# Designing a nanobody against a bacterial DUF4258 domain-containing protein

The target, a DUF4258 domain-containing protein: MIEYEFSEHAYDMLRERNIQEAWVELALEDPEKKQPKDDGMLHYIRSIEQHGGRYLRVVVNPDARPQRIVTVFFDRRVRRPQ

The starting nanobody, numbered sequentially rather than by an antibody scheme: QVQLQESGGGLVQAGGSLRLSCVASGRDASIYRAVWFRQAPGKERKFVAAIVGDSTAYAESVKGRFTISRDNAKNTVHLQMNSLKPEDTAVYYCHSSVGAYRRRYWGKGTQVTVSS

Co-folded model of the target and the binder:
């Protein structure tokens, strides 16, 4: 089981962007897509039915221990994964 | 020291209901975050439902049938499981963030068996 912690910035983004922590749990534990990125970050992508089916992107630094949630936001460019 | 204890598992016929509880005990035992996972025989542990503060989330396979809730007065999180199906058979685990510093604890699991 992978353990995660929020950075201070990620907590600020939850408040600023009205993102519920339970939605982050869903994205991390039941993602629709996981994308490794060139900067070493891992992106978890999950639609949130409680928020109009909008796609939540959770950005994680997988090299930190515990792994660090760097930022969170709704990504309007994401389309339903195939 | 904080302890988490799950209860409420058992054997039930398909279509039936069970209510699981996850109780935190010890000093500073308030529950802020709880996540139910389940693990069927030979399968990976899977997310079922989460409650964090006032927000909730559910796996698609249980949405509409399961309800997660929290009773702050009793430091307890519940999972009400209705319309149970044989595929819900698993050991159910509670993973909770407890106390002012939100330290994370695991329960030992409770078996749910749904017969056809």
């Amino acid at each position: 089981m992978i353990e995660y912690e929020f950075s201070e910035h990620a907590y600020d983004m939850l408040r600023e962007r009205n993102i519920q922590e339970a939605w982050v749990e869903l994205a991390l534990e039941d993602p629709e897509k996981k994308q490794p990125k060139d900067d070493g970050m891992l992106h978890y992508i999950r639609s949130i039915e409680q928020h109009g089916g909008r796609y939540l992107r959770v950005v994680v630094n997988p090299d930190a221990r515990p792994q660090r949630i760097v930022t969170v936001f709704f990504d309007r460019r994401v389309r339903r994964p195939q | 020291q904080v302890q988490l204890q799950e209860s409420g598992g058992g054997l039930v016929q398909a279509g039936g209901s069970l209510r699981l509880s996850c109780v935190a005990s010890g000093r500073d035992a308030s529950i802020y975050r709880a996540v139910w996972f389940r693990q069927a025989p030979g399968k990976e542990r899977k997310f079922v439902a989460a409650i964090v503060g006032d927000s909730t989330a559910y796996a698609e396979s249980v949405k509409g049938r399961f309800t997660i809730s929290r009773d702050n007065a009793k430091n307890t999180v519940h999972l009400q499981m209705n319309s149970l199906k044989p595929e819900d058979t698993a050991v159910y685990y509670c993973h909770s963030s407890v106390g002012a510093y939100r330290r994370r604890y695991w329960g030992k699991g409770t078996q749910v068996t749904v017969s056809s």

Every structure and effect on binding described here comes from computation, not from experiment.

## Round 1: S55H

Binder S55, in CDR2, rests against target Q20 and hydrogen-bonds to the backbone of target A22. With histidine there, the nanobody is predicted to bind much more weakly. No reliable pose emerges, though the ring may simply be too large for this spot.

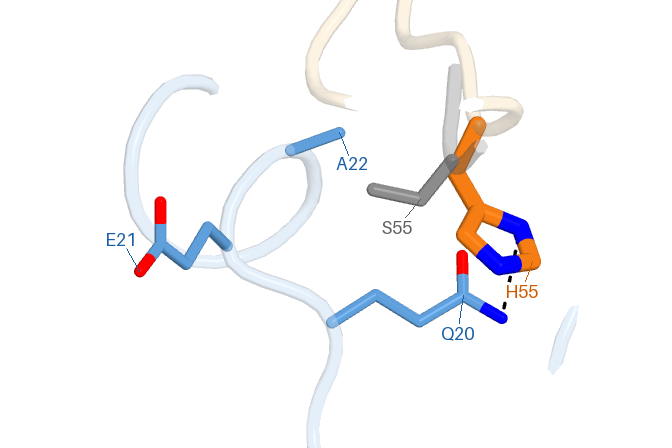
S55H near target Q20, E21 and A22, with the old side chain gray, the new one orange and target residues blue. Only one of the repeated predictions is pictured each time, with dashes for its possible hydrogen bonds; only those that persist from model to model count as bonds in the text.

## Round 2: Y58W

Binder Y58, also in CDR2, only grazes target L26. The replacement is predicted to be beneficial and joins the running best. W58 lies against target Q50, suggesting that the larger ring reaches surface that tyrosine misses.

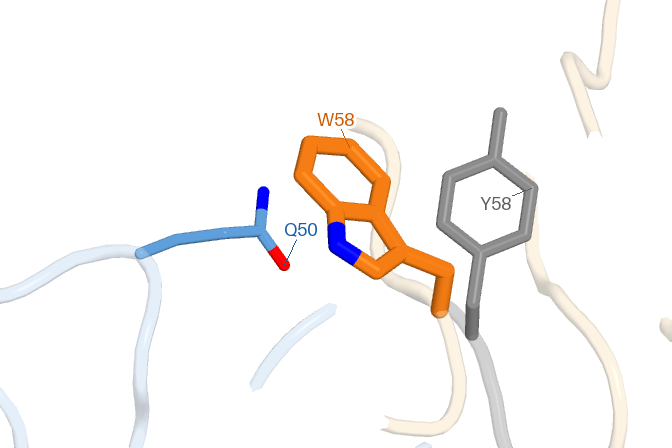
Y58W beside target Q50.

## Round 3: S55Y and A57D

Binder S55 contacts target Q20 and A22, while binder A57 sits against target A22 and L26. Together, the replacements are predicted to be strongly deleterious. The model cannot place the nanobody reliably. Bulk at 55 or a charge against a nonpolar patch at 57 could be responsible.

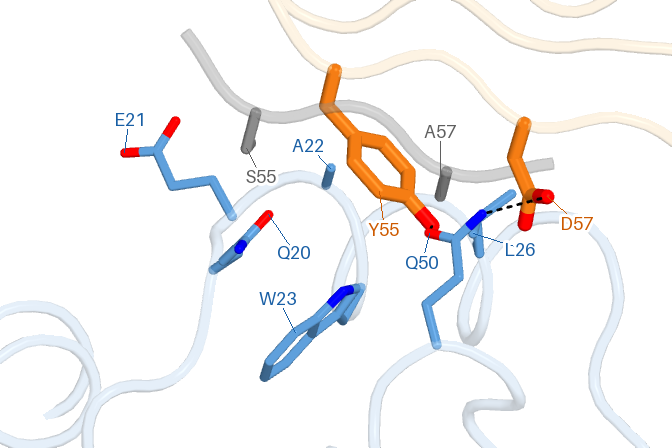
S55Y and A57D with target Q20, A22, W23 and L26.

## Round 4: R103E and R104F

In CDR3, binder R103 has no stable target contact, and binder R104 touches target E3. This pair is predicted to bind more tightly, and both replacements are kept.

E103 stays off the target, F104 meets target E3 and Y4, and framework F37 and R45 gain contact with target M1. Better packing along the target's N-terminal segment is plausible, but neither replacement is tested alone.

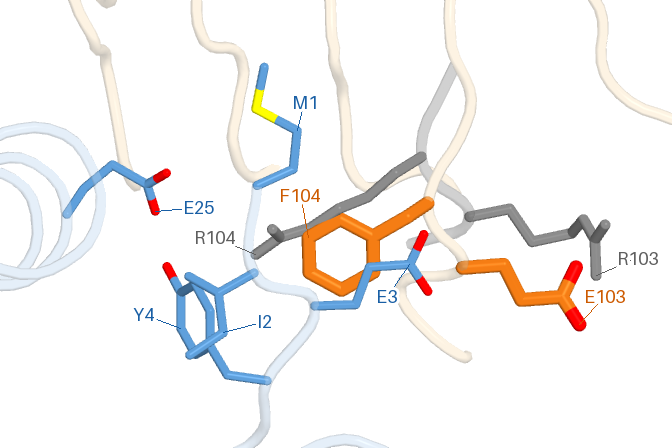
R104F and R103E with target M1, E3 and Y4.

## Round 5: Y32S, V52I, S55T and W58G

Binder Y32, in CDR1, hydrogen-bonds to target E21. In CDR2, V52 covers target E21 and A22, S55 holds target Q20 and A22, and W58 leans on target Q50. The combination is predicted to bind worse and is dropped.

S32 loses target E21, and G58 gives up target Q50. I52 keeps valine's partners, while T55 trades the backbone hydrogen bond for one to target Q20 and also touches target W23. Removing two aromatic rings may outweigh any gains.

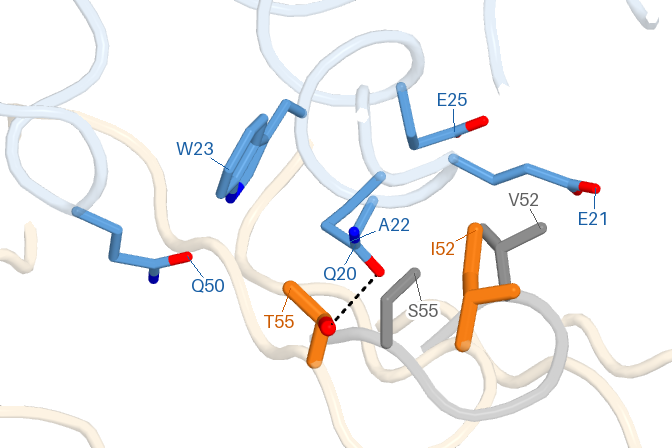
S55T and V52I with target Q20, E21, A22 and W23.

## Round 6: R33W and T56M

Binder R33, in CDR1, forms a salt bridge with target E25, and the backbone of binder T56 hydrogen-bonds to target Q50. Predicted binding is far weaker. There is no dependable pose to inspect, but removing the positive charge facing target E25 is a likely cause.

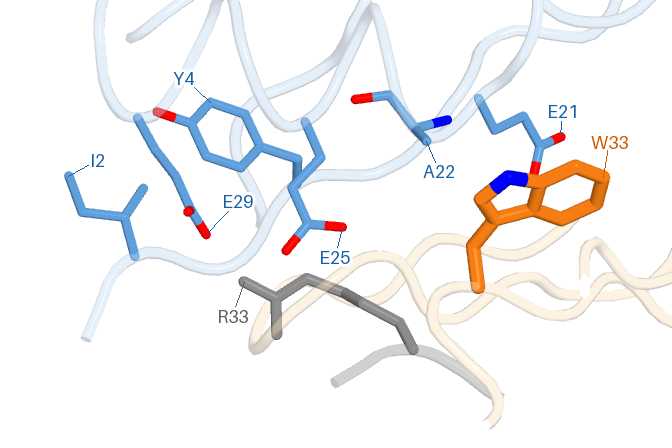
R33W with target Y4, E21, E25 and E29.

## Round 7: A34V, V52I, A100S and Y101R

Of these binder residues, only V52 steadily touches the target, at E21 and A22. The variant is predicted to bind better, so all four replacements carry forward.

I52 now also reaches target E25, while the other three still lack stable contacts. Framework contacts from R45 to target M1 and from F47 to target D30 disappear. Isoleucine may fill the space along the target helix better, though its contribution is not isolated.

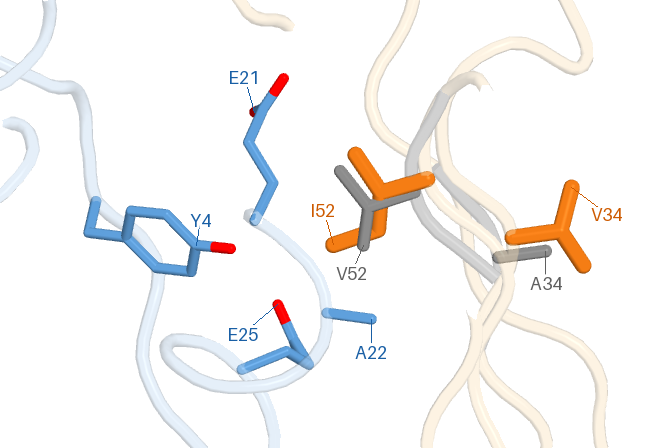
V52I and A34V with target E21, A22 and E25.

## Round 8: A50H

Binder A50, in CDR2, sits against target E25. Histidine is predicted to be highly deleterious. H50 contacts target L26 and hydrogen-bonds to target E29, but the pose shifts, separating binder Y32 from target E21 and binder V35 from target E25. The ring apparently fits only by displacing the nanobody.

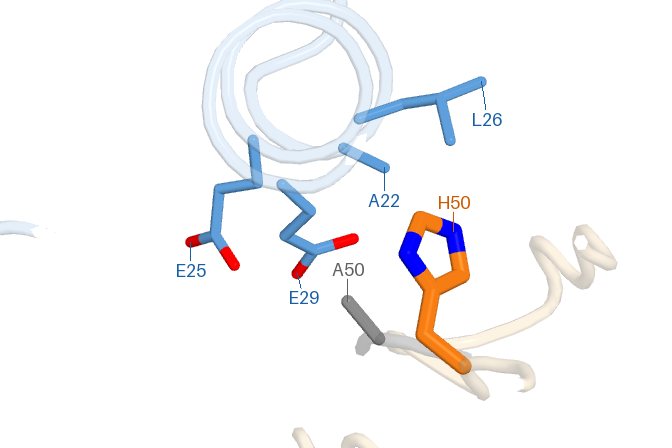
A50H among target A22, E25, L26 and E29.

## Round 9: S55Y

Binder S55, with its hydrogen bond to the target A22 backbone, now becomes tyrosine on its own. The design is predicted to bind far worse. Y55 lies against target Q20 and W23 without that bond, and binder Y32, F47 and A50 lose contacts along the helix. As with histidine, crowding is the probable explanation.

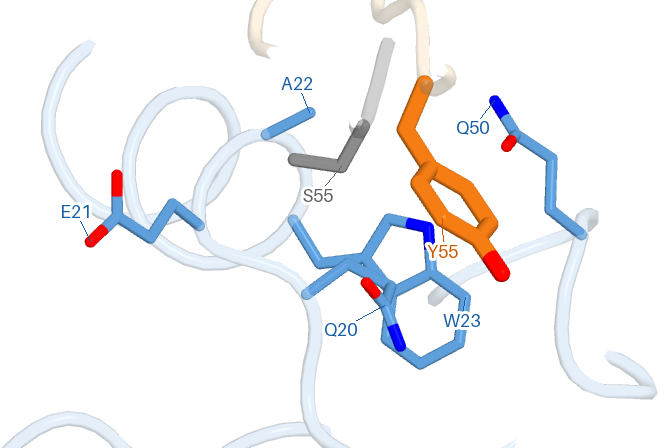
S55Y near target Q20, A22 and W23.

## Round 10: Y32L

Binder Y32 both touches target E21 and hydrogen-bonds to it. Leucine is predicted to weaken binding greatly. L32 has no lasting target contact, which suggests that the position needs tyrosine's reach, its hydroxyl or both.

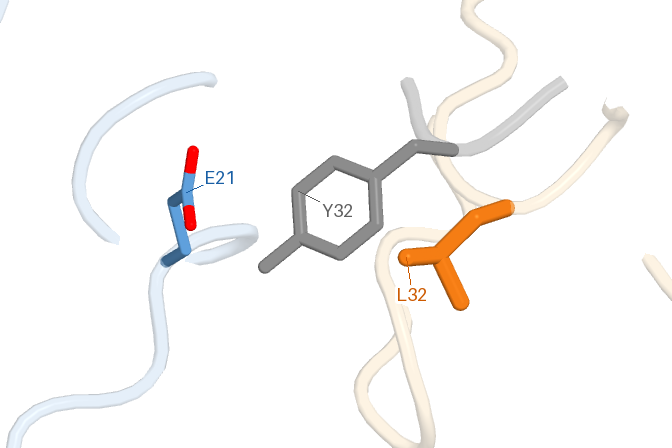
Y32L beside target E21.

## Round 11: T56V

Binder T56 hydrogen-bonds to target Q50 through its backbone. This replacement is predicted to be about neutral, and the running best keeps threonine. V56 makes the same bond, as expected for a similarly shaped residue interacting through its main chain.

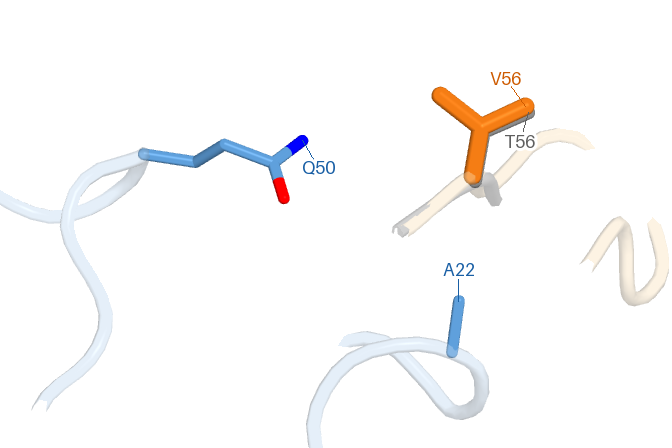
T56V with target A22 and Q50.

## Round 12: V98D

Binder V98, in CDR3, has no persistent contact with the target. With aspartate, the nanobody is predicted to bind more tightly and becomes the running best.

D98 makes no steady contact either, but binder R101 now settles against target Y4, E5 and F6. The benefit looks indirect, perhaps arising from a change in the loop's preferred shape.

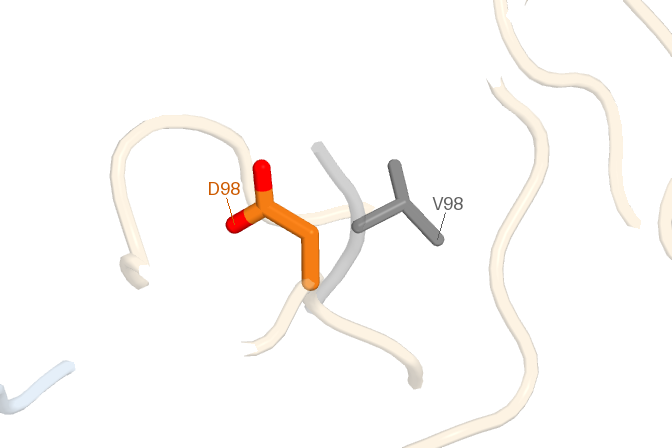
V98D, with no target residue close enough to be drawn.

## Round 13: R33L

Binder R33 pairs its charge with target E25. The leucine variant is predicted to bind much worse. L33 finds no stable partner, and CDR3 loses contacts with target E5 and P66. Together with round 6, this points to a salt bridge that hydrophobic bulk cannot replace.

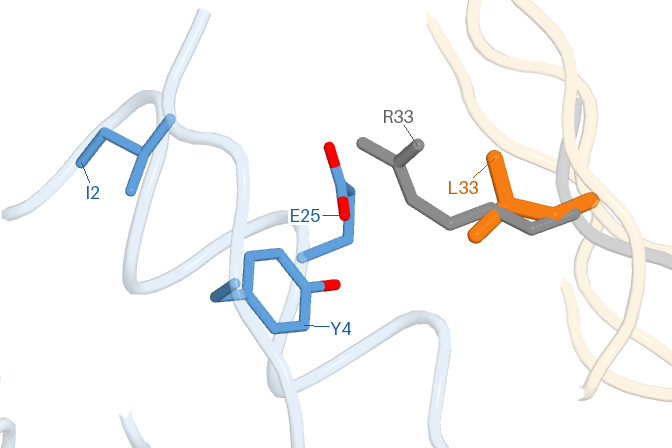
R33L with target I2, Y4 and E25.

## Round 14: Y32P, S100T, R101Q and F104M

Binder Y32 bonds to target E21, and binder S100 brushes target E5. Binder R101 spans target Y4, E5 and F6 and forms a salt bridge with E21, while binder F104 covers target E3 and P66. The set is predicted to be strongly deleterious.

P32 and T100 lack steady contacts, Q101 only skims target E3 and Y4, and M104 retains just target E3. Losing both polar links to target E21 probably contributes.

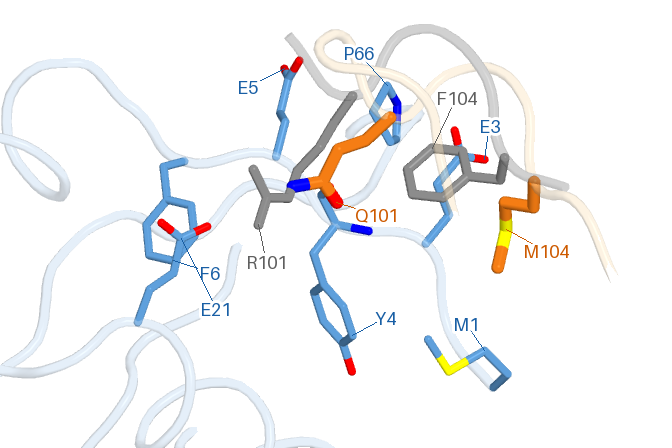
R101Q and F104M with target E3, Y4, E5, F6, E21 and P66.

## Round 15: I52R

Binder I52 nestles against target E21, A22 and E25. With arginine, the design is predicted to bind far more weakly.

R52 forms salt bridges with target E21 and E25 and a hydrogen bond to target Y11. However, binder R101 loses its bridge to target E21, and binder V35 leaves target E25. The new contacts alone do not explain the result, but R52 may compete for glutamates that already have partners.

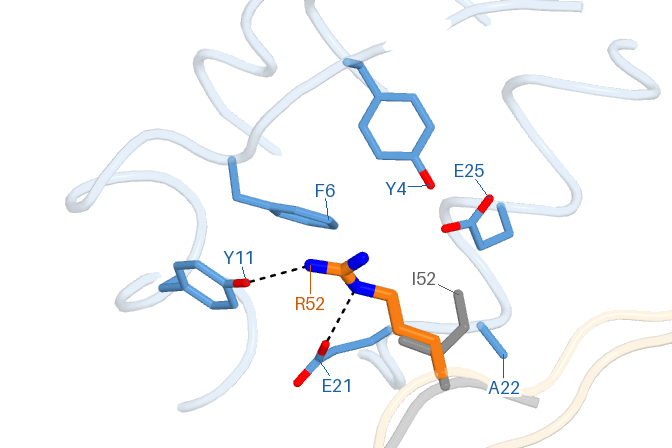
I52R among target F6, Y11, E21 and E25.

## Round 16: V35R, T56Q, S100K and F104I

Binder V35 rests on target E25, and the binder T56 backbone bonds to target Q50. In CDR3, S100 grazes target E5, and F104 contacts target E3 and P66. Much weaker binding is predicted.

R35 bridges to target E25 and E29, while binder R33 switches from target E25 to E21 and binder Y32 loses its hydrogen bond. Q56 and K100 keep the earlier contacts, and I104 loses target P66. The rearrangement around R35 is a plausible cause, though not an isolated one.

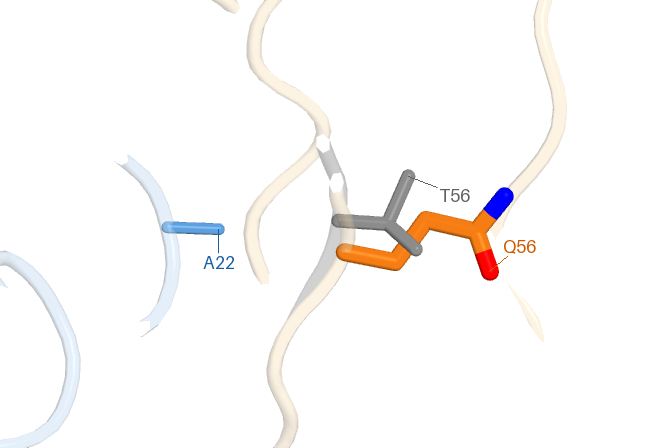
T56Q near target A22.

## Round 17: V35Y

Binder V35, against target E25, now changes alone. Tyrosine is predicted to be severely deleterious. Y35 still touches target E25, but binder R33 again moves to target E21, Y32 loses its bond, and A50 loses target E25. Seeing a similar disruption with arginine and tyrosine suggests that size is the problem.

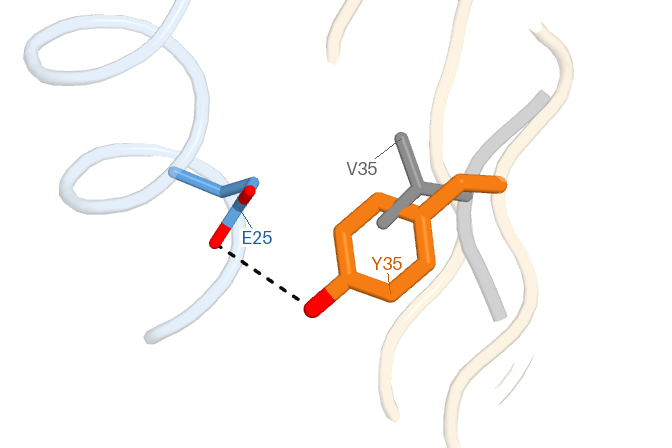
V35Y beside target E25.

## Round 18: I52V, W58Y, R101Y and F104R

These replacements restore four starting residues. In the running best, I52 contacts the target helix, W58 target Q50, R101 target Y4 to F6 and E21, and F104 target E3 and P66. The reverted design is predicted to bind far worse.

V52 loses target E25, Y58 loses target Q50, and Y101 touches target F6 and Y11 with no salt bridge. R104 does bridge to target E3 and bond to the target Y4 backbone, apparently without compensating. This supports the four earlier replacements as a group.

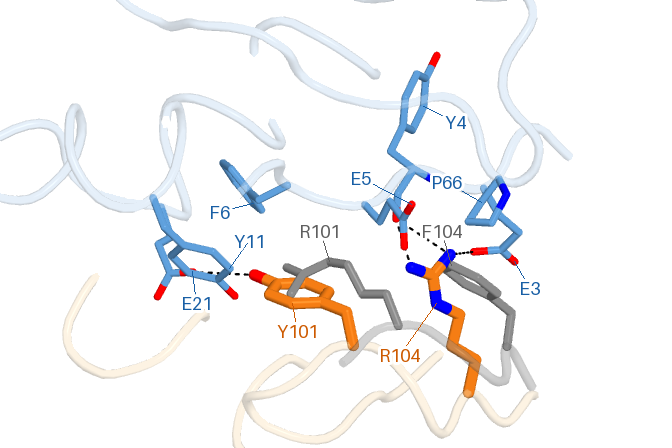
R101Y and F104R with target E3, Y4, F6, Y11, E21 and P66.

## The overall best: A34V, V52I, Y58W, V98D, A100S, Y101R, R103E and R104F

The design from round 12 has a confidently modelled interface and is predicted to bind far more tightly than the starting nanobody.

Its sequence: QVQLQESGGGLVQAGGSLRLSCVASGRDASIYRVVWFRQAPGKERKFVAAIIGDSTAWAESVKGRFTISRDNAKNTVHLQMNSLKPEDTAVYYCHSSDGSRREFYWGKGTQVTVSS

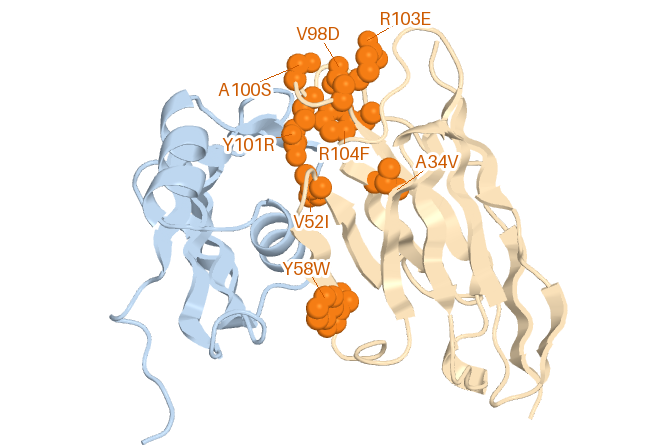
The final complex, with the target pale blue, the binder pale orange and side chains that differ from the start as orange spheres.

## What this target wants from a binder

The predictions favor specific partners for the target's acidic helix: binder Y32 hydrogen-bonding to target E21, R101 pairing with that same glutamate, and R33 pairing with target E25. Around them, they favor compact binder side chains at V35, A50 and S55, and a branched hydrophobic one at 52.

At the edges, the favored designs place aromatic W58 on target Q50 and F104 on target E3 and P66, while framework F37, F47 and W106 cover target M1, L26 and E29. Aspartate at binder 98 appears to help CDR3 indirectly, and binder 56 accepts threonine or valine.

The predictions argue against bulk at binder 35, 50 or 55, arginine at 52, and removing the polar groups at 32 or 33. Extra salt bridges are not expected to help when they displace those already in place.